Reading the interface of a minibinder for a bacterial methyltransferase

The starting design is a 72-residue minibinder whose three helices lie against 3-demethylubiquinone-9 3-methyltransferase from Bacillales. All structures and outcomes here come from computation, and none from a laboratory measurement.

Target sequence: MILTMNPYLMLDGDGQAAIEFYQDALNAEVIMIQTYGDLPEQPDSPMASVNKDLILHAHLKLGEMDLMISDQCLDVDPERFPQQSGSPVTIALTTNNVEMTTEVFQKLASGGKEIAPLEKTFFSPLYGQVIDKFGITWHVTTQEESSN

Starting design: MKREELLEIINEKLEKGKREGISPGSVFFDIYNILYDDAVNGPPESAKNYRDNLRILIFAFSMAMMMIRRAQ

This is the structural model for those sequences.
Amino acid sequence: MILTMNPYLMLDGDGQAAIEFYQDALNAEVIMIQTYGDLPEQPDSPMASVNKDLILHAHLKLGEMDLMISDQCLDVDPERFPQQSGSPVTIALTTNNVEMTTEVFQKLASGGKEIAPLEKTFFSPLYGQVIDKFGITWHVTTQEESSN
Amino acid sequence: MKREELLEIINEKLEKGKREGISPGSVFFDIYNILYDDAVNGPPESAKNYRDNLRILIFAFSMAMMMIRRAQ
Repeated sequence: MILTMNPYLMLDGDGQAAIEFYQDALNAEVIMIQTYGDLPEQPDSPMASVNKDLILHAHLKLGEMDLMISDQCLDVDPERFPQQSGSPVTIALTTNNVEMTTEVFQKLASGGKEIAPLEKTFFSPLYGQVIDKFGITWHVTTQEESSN
Repeated sequence: MKREELLEIINEKLEKGKREGISPGSVFFDIYNILYDDAVNGPPESAKNYRDNLRILIFAFSMAMMMIRRAQ
């Protein structure tokens, strides 16, 4: 069965402002904020010049619902790295079994574009990312129930 | 870089980091540096894929952090 479905906003530098805005507008509770500044420093990395206040991952709670936010712009050279992604609004969908994840992903991919094929990952038995035929980006993830 | 290749790198580096006690943040940096170097110094297709690959990396780490927190 589908366990959760939530928006995942992948913004280009407005993450802090968006969190504050949605906290007020939606009466949201901040569950977690991690910035790129929370990562260990690596002065020789290309990331050394990244604004450390950019949001790596934020999780807001809207009653029983979730809203997630990150900033995806880690460089300022658009001519070197042309945009290939669509809308900043994406949907994170979690199912409790591999069979449903496969079925849902295949249906969403019909007439769309697979960004990441279904694969086992360290965080999920089966994960994929797809842009459907209506231009909506989906992250489809499996979380099997456990005795934890 | 192809998406399958990126996911394999993410899986391998996070599994190794977990085994060796390396923080997830340090693993993120390591993977990002590989992705960025490939985008800058690799074939033109790597530069075209960079933004989509970065989106995958960020989402994968977000999910990893959430699932680790939920298991605790």

Binder helix 3 runs across the target's strands, where Arg55, Phe59 and Ser62 meet target residues including Gln72, Tyr8 and His57. Helix 1 follows the target stretch from Ile115 to Phe122. Helix 2 rests against the target segment from Leu39 to Met47 and reaches the loop carrying target Phe81. Each step is compared with the working design, the best variant up to that point.

Step 1. What does Arg51Asp, a charge reversal in helix 3, do?

Prediction: The effect is positive. Binder Arg51 forms a salt bridge with target Asp75, hydrogen bonds to the backbone of target Phe81 and lies against target Phe81 and Gln83. Aspartate trades these for a contact with target Gln84, while binder Tyr36 and Met65 gain contacts elsewhere. This exchange does not readily explain the benefit. Asp51 enters the working design.

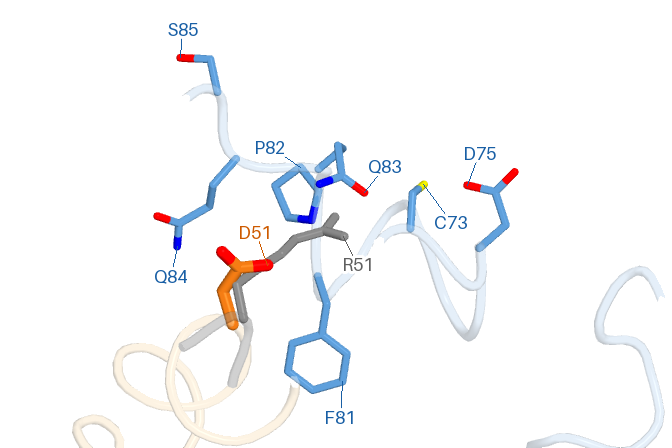
Arg51Asp, with the old side chain in gray, the new one in orange, and target residues including Asp75, Phe81 and Gln84 in blue. Each close-up shows one of several predicted models, with close polar atoms joined by dashes; a bond that most other predictions lack is treated as absent in the text.

Step 2. How does Ser62His fare, further along helix 3?

Prediction: It is disfavored by the calculation. Binder Ser62 hydrogen bonds to target Tyr8 and the backbone of target Leu56. The variant cannot be placed reliably, so its contacts are unknown, but a ring may be too bulky where a small hydroxyl fits. Serine stays.

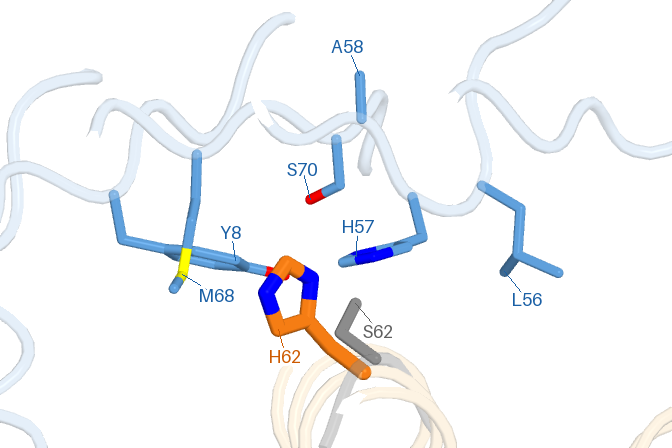
Ser62His beside target Tyr8, Leu56 and His57.

Step 3. What follows from Gly25Arg in helix 2?

Prediction: The variant underperforms badly in silico. Binder Gly25 only grazes target Leu39 and Pro40. With arginine, no dependable arrangement of the complex emerges, perhaps because such a long, charged side chain is hard to accommodate beside this loop. The substitution is dropped.

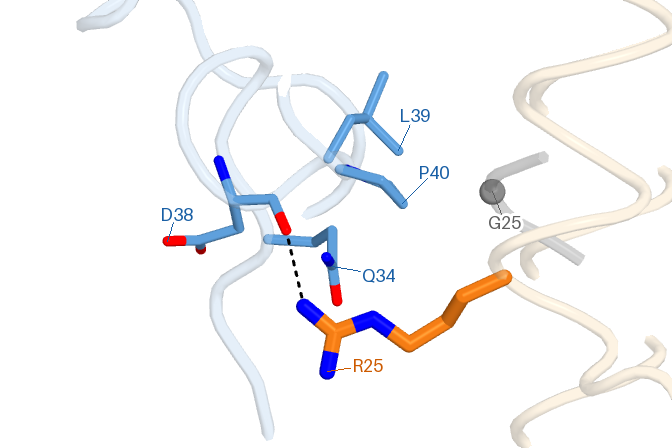
Gly25Arg near target Asp38, Leu39 and Pro40.

Step 4. What happens with Leu14Phe in helix 1?

Prediction: It is expected to stabilize the complex greatly. Both side chains rest on target Phe122, but phenylalanine offers a flat aromatic face that plausibly suits that ring better. Binder Ala60 also comes into contact with target Phe122. Phe14 is carried forward.

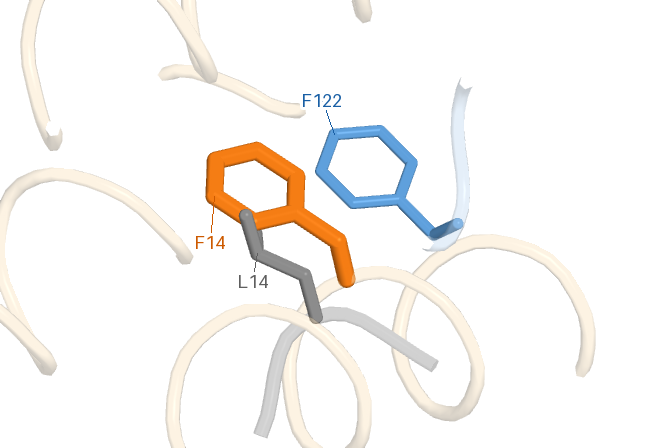
Leu14Phe next to target Phe122.

Step 5. How do Phe59Thr, Arg69His and Arg70Thr act together in helix 3?

Prediction: Their effect is strongly negative. Binder Phe59 sits among target Tyr8, Phe123, Tyr127, His139 and Thr141, and threonine reaches only Tyr8. Binder His69 keeps target Ile31 but exchanges Met32 for His59, while binder Thr70 adds a hydrogen bond to target Gln143. Emptying the aromatic pocket is the likeliest cost, though it is not tested alone. None of the substitutions is kept.

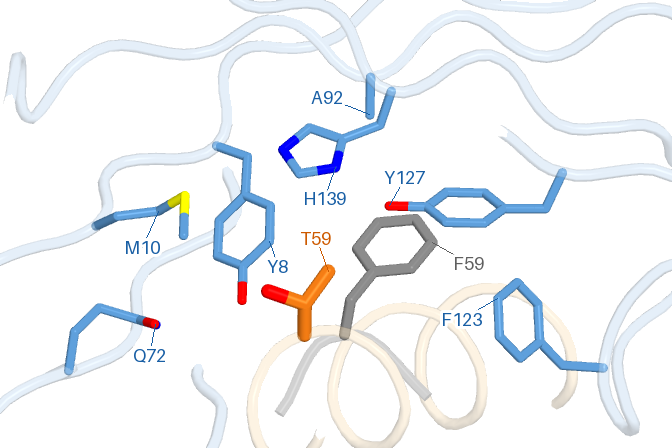
Phe59Thr among target Tyr8, Phe123, Tyr127 and His139.

Step 6. What does Tyr32Glu do in helix 2?

Prediction: The calculation disfavors it. Binder Tyr32 lies against target Pro46 and Met47, whereas glutamate retains only Met47. A carboxylate is probably a poorer cover for these nonpolar side chains than a ring. Tyrosine remains.

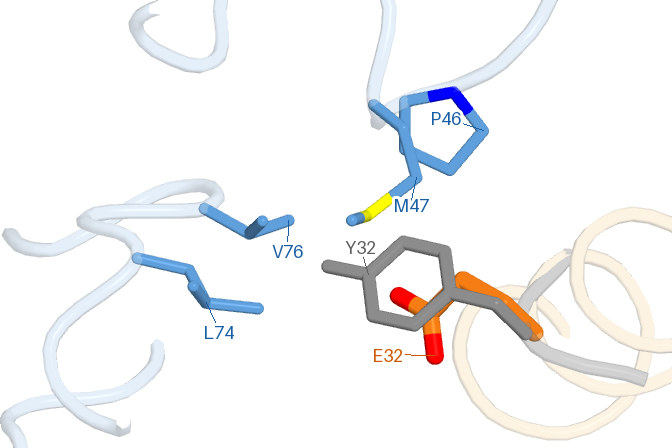
Tyr32Glu with target Pro46, Met47, Leu74 and Val76.

Step 7. What comes of Met63Val in helix 3?

Prediction: It is computed to destabilize the complex substantially. Either residue touches target Phe123, so the local contacts do not explain so large a change. Valine is shorter, branched near the backbone and less suited to helices, and it may alter how the binder sits. Consistent with that, binder Tyr36 loses target Val76 and Asp77, and binder Leu54 loses target Leu74. Methionine stays.

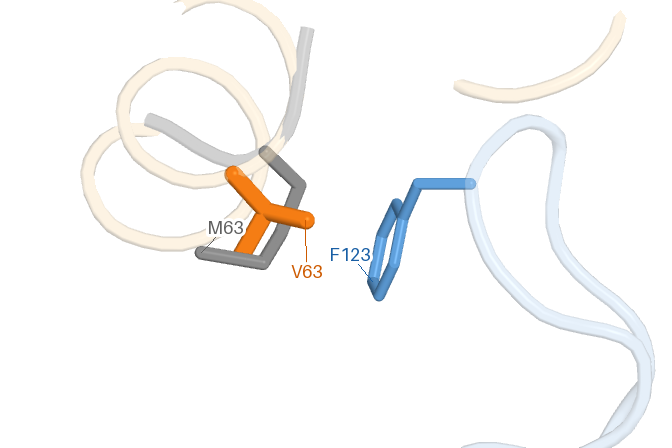
Met63Val beside target Phe123.

Step 8. How does Asp51Arg behave now that the binder carries Phe14?

Prediction: The effect is about neutral. Arginine hydrogen bonds to the backbone of target Phe81 and Pro82 and spreads along that loop. However, the binder's backbone hydrogen bond to target Gln72 moves to Gln84, and binder Val40 and Met66 lose contacts. Gains and losses may cancel, and the working design keeps Asp51.

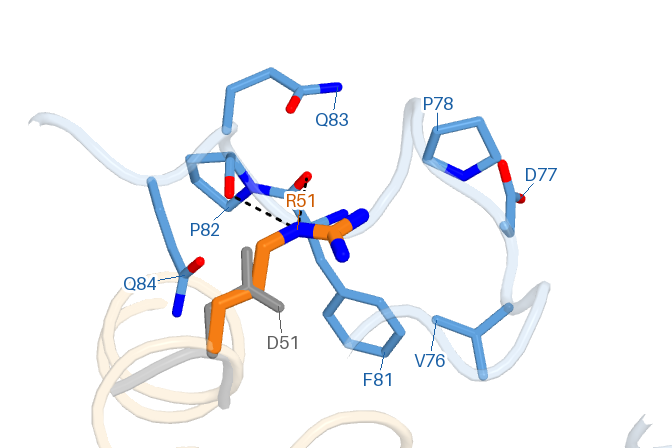
Asp51Arg alongside target Phe81, Pro82, Gln83 and Gln84.

Step 9. What results from Val40Gln in helix 2 with Phe61Ile and Ser62Val in helix 3?

Prediction: The combination underperforms in silico. Binder position 40 loses target Arg80, and position 61 trades target Gln34 and His57 for Leu39. Binder Val62 lacks the hydroxyl that bonds to target Tyr8 and His57. That loss would fit with step 2, although the other substitutions may share responsibility. All are set aside.

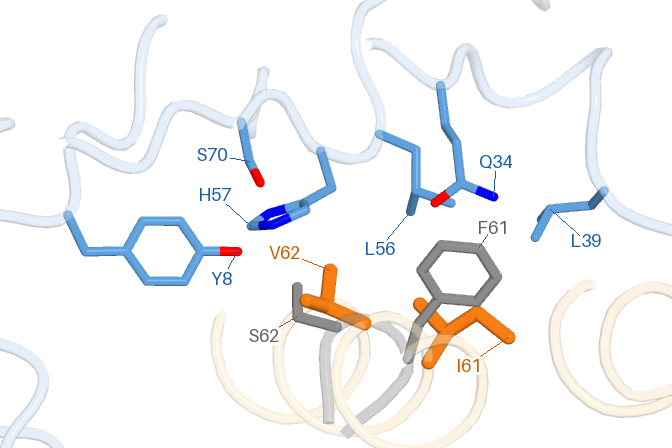
Ser62Val and Phe61Ile near target Tyr8, Gln34, Leu56 and His57.

Step 10. What does Ala60Trp do in helix 3?

Prediction: It is heavily disfavored by the calculation. Binder Ala60 touches target Phe122, and tryptophan extends to target Thr121, Phe123 and Tyr127 as well. Meanwhile, binder Glu4, Leu7 and Ile10 lose target Pro117, Glu119 and Phe122, respectively. The large ring appears to gain its contacts by wedging helix 1 away from the target. Alanine is retained.

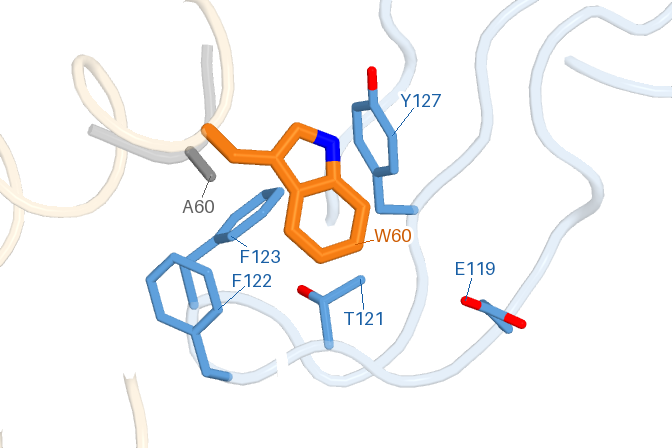
Ala60Trp among target Thr121, Phe122, Phe123 and Tyr127.

Step 11. How do Arg3Val, Ser26Gln and Arg55Gln, one in each helix, fare together?

Prediction: The effect is large and negative. In the working design, Arg3 hydrogen bonds to the backbone of target Ile115, Ser26 skims target Pro40, and Arg55 lies on target Met10 while bonding to target Gln72. The variant's placement is too uncertain to read contacts from. Losing the arginines' reach may matter, but no single cause can be separated out. The working design is unchanged.

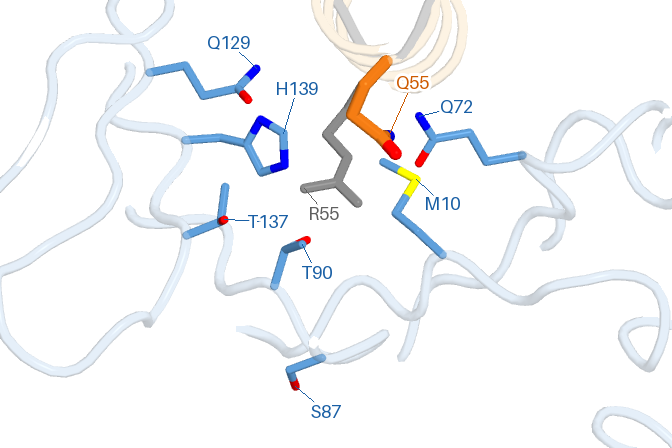
Arg55Gln, with the variant overlaid on the earlier design's pose, near target Met10, Gln72 and Ser87.

Step 12. What happens with Gly25Thr in helix 2?

Prediction: It outperforms the working design in silico. Where glycine hardly reaches the surface, threonine settles against target Asp38 and Leu39. Taken with step 3, this suggests a gap that accepts a compact side chain but not a long, charged one. Thr25 is adopted.

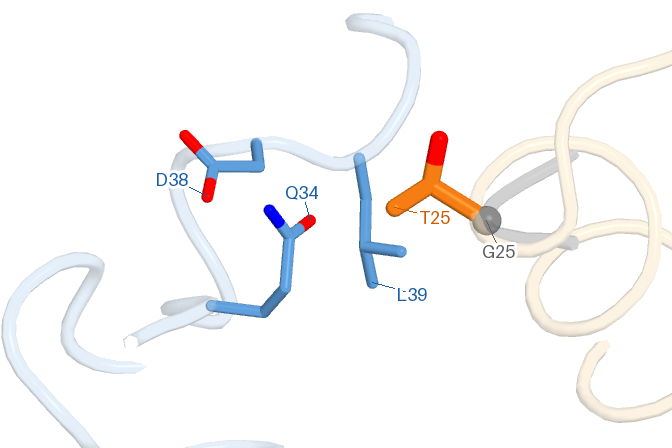
Gly25Thr near target Gln34, Asp38 and Leu39.

Step 13. What follows from Met66Glu in helix 3?

Prediction: It is expected to stabilize the complex. Binder Met66 rests against target His59 and Met68. Glutamate preserves those contacts and adds hydrogen bonds to target His57 and His59. A carboxylate is a good acceptor for histidine side chains, which probably explains the gain. Glu66 joins the working design.

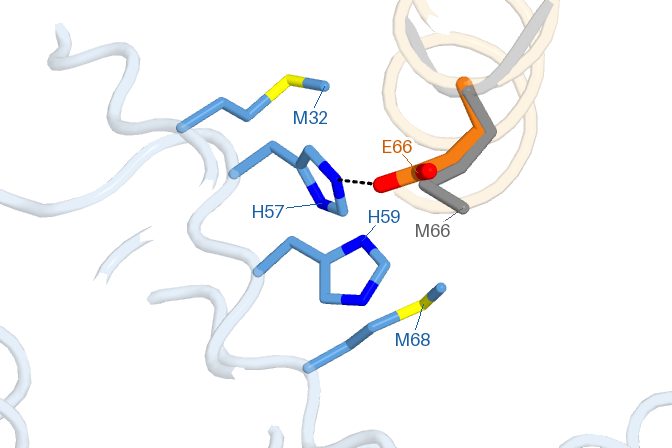
Met66Glu with target His57, His59 and Met68.

Step 14. How do Phe29Tyr and Tyr36Phe in helix 2 combine with Ala64Phe in helix 3?

Prediction: Their joint effect is negative. Binder position 29 keeps the same target neighbors, and position 64 still touches target Phe122. Binder Phe36, lacking a hydroxyl, loses the hydrogen bond to target Asp77, and binder Met67 slips off target Phe122. Either loss could contribute, and the set is not kept.

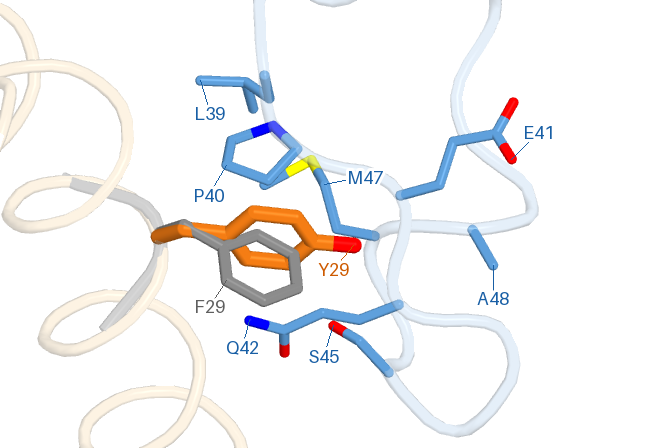
Phe29Tyr beside target Leu39, Pro40, Gln42 and Met47.

Step 15. What does Asp51Arg do with binder Thr25 and Glu66 in place?

Prediction: Here it underperforms in silico. Arginine forms the salt bridge to target Asp75 and touches target Gln83 instead of Gln84, while binder Tyr36 loses its packing against target Asp77. Arginine has now matched or trailed aspartate in every comparison, so a modelled salt bridge is no guarantee of a better design. Asp51 stays.

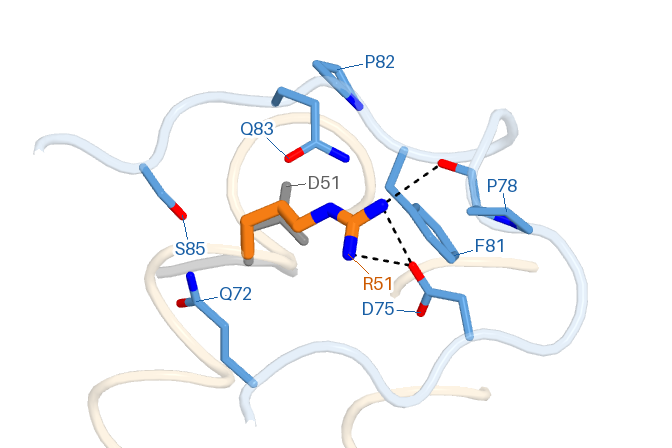
Asp51Arg near target Asp75, Phe81 and Gln83.

Step 16. What results from Arg3Ala, Phe29Leu and Asp51Asn, spread across the three helices?

Prediction: The set is favored by the calculation. Binder Ala3 gives up the hydrogen bond to target Ile115 and touches target Ala116. Binder Leu29 keeps target Pro40, Gln42 and Met47 but releases Leu39 and Ser45. Binder Asn51 stays against target Gln84, bonds to the backbone of target Pro82, and uses its own backbone to bond to target Gln72. Binder Asn33 and Asp52 also gain hydrogen bonds, to target Gln42 and Ser85. These polar gains may outweigh the losses, but no substitution can be credited alone. All three are carried forward.

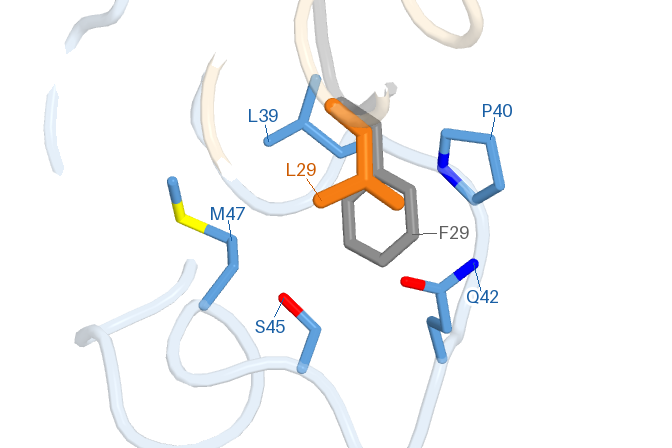
Phe29Leu among target Pro40, Gln42 and Met47.

Step 17. How does Ala64Val fare in helix 3?

Prediction: The calculation is essentially indifferent. Both residues touch target Phe122. With valine, binder Lys18 reaches that ring while binder Ile10 and Ala60 leave it, which suggests that the packing is merely rearranged. Alanine stays.

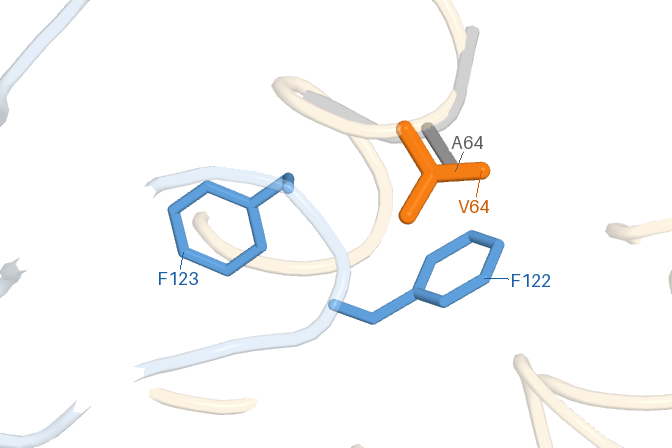
Ala64Val beside target Phe122 and Phe123.

The best design of the series is the one from step 16, which outperforms the start in silico by a wide margin and has a confidently modelled interface. Relative to the start, it carries Arg3Ala, Leu14Phe, Gly25Thr, Phe29Leu, Arg51Asn and Met66Glu.

Final design: MKAEELLEIINEKFEKGKREGISPTSVFLDIYNILYDDAVNGPPESAKNYNDNLRILIFAFSMAMEMIRRAQ

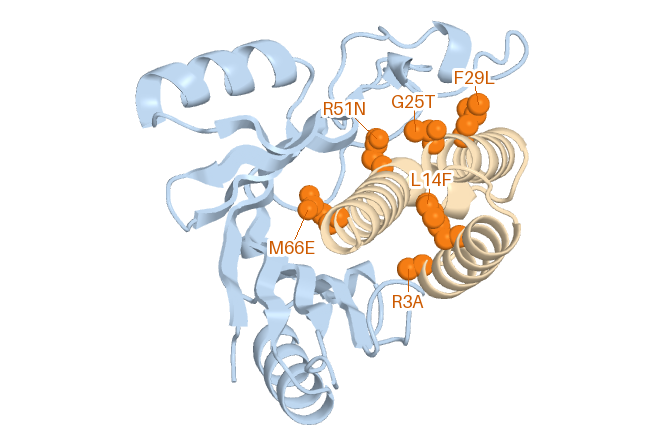
The final complex, with the target in pale blue, the binder in pale orange and the side chains that differ from the start as orange spheres.

The predictions favor a binder that meets this target's nonpolar patches with rings and flexible hydrophobic side chains. That means binder Phe14 against target Phe122, binder Met63 against target Phe123, and binder Tyr32 over target Pro46 and Met47. Binder Phe59 also appears central, filling the pocket around target Tyr8 and Tyr127, although it is only changed alongside other residues.

At polar sites, the predictions favor a small hydroxyl at binder position 62, near target Tyr8 and His57, and glutamate at 66, for target His57 and His59. A compact threonine suits binder position 25. Binder position 51 does well with aspartate or, in combination, asparagine. The hydrogen bonds of binder Arg55 and Tyr36 look worth preserving, though that evidence also comes from grouped substitutions.

On the binder, the calculations argue against arginine at 25, glutamate at 32, tryptophan at 60, histidine at 62 and valine at 63. More broadly, they favor side chains sized to their sites, since extra contacts in one place can cost contacts along a neighboring helix.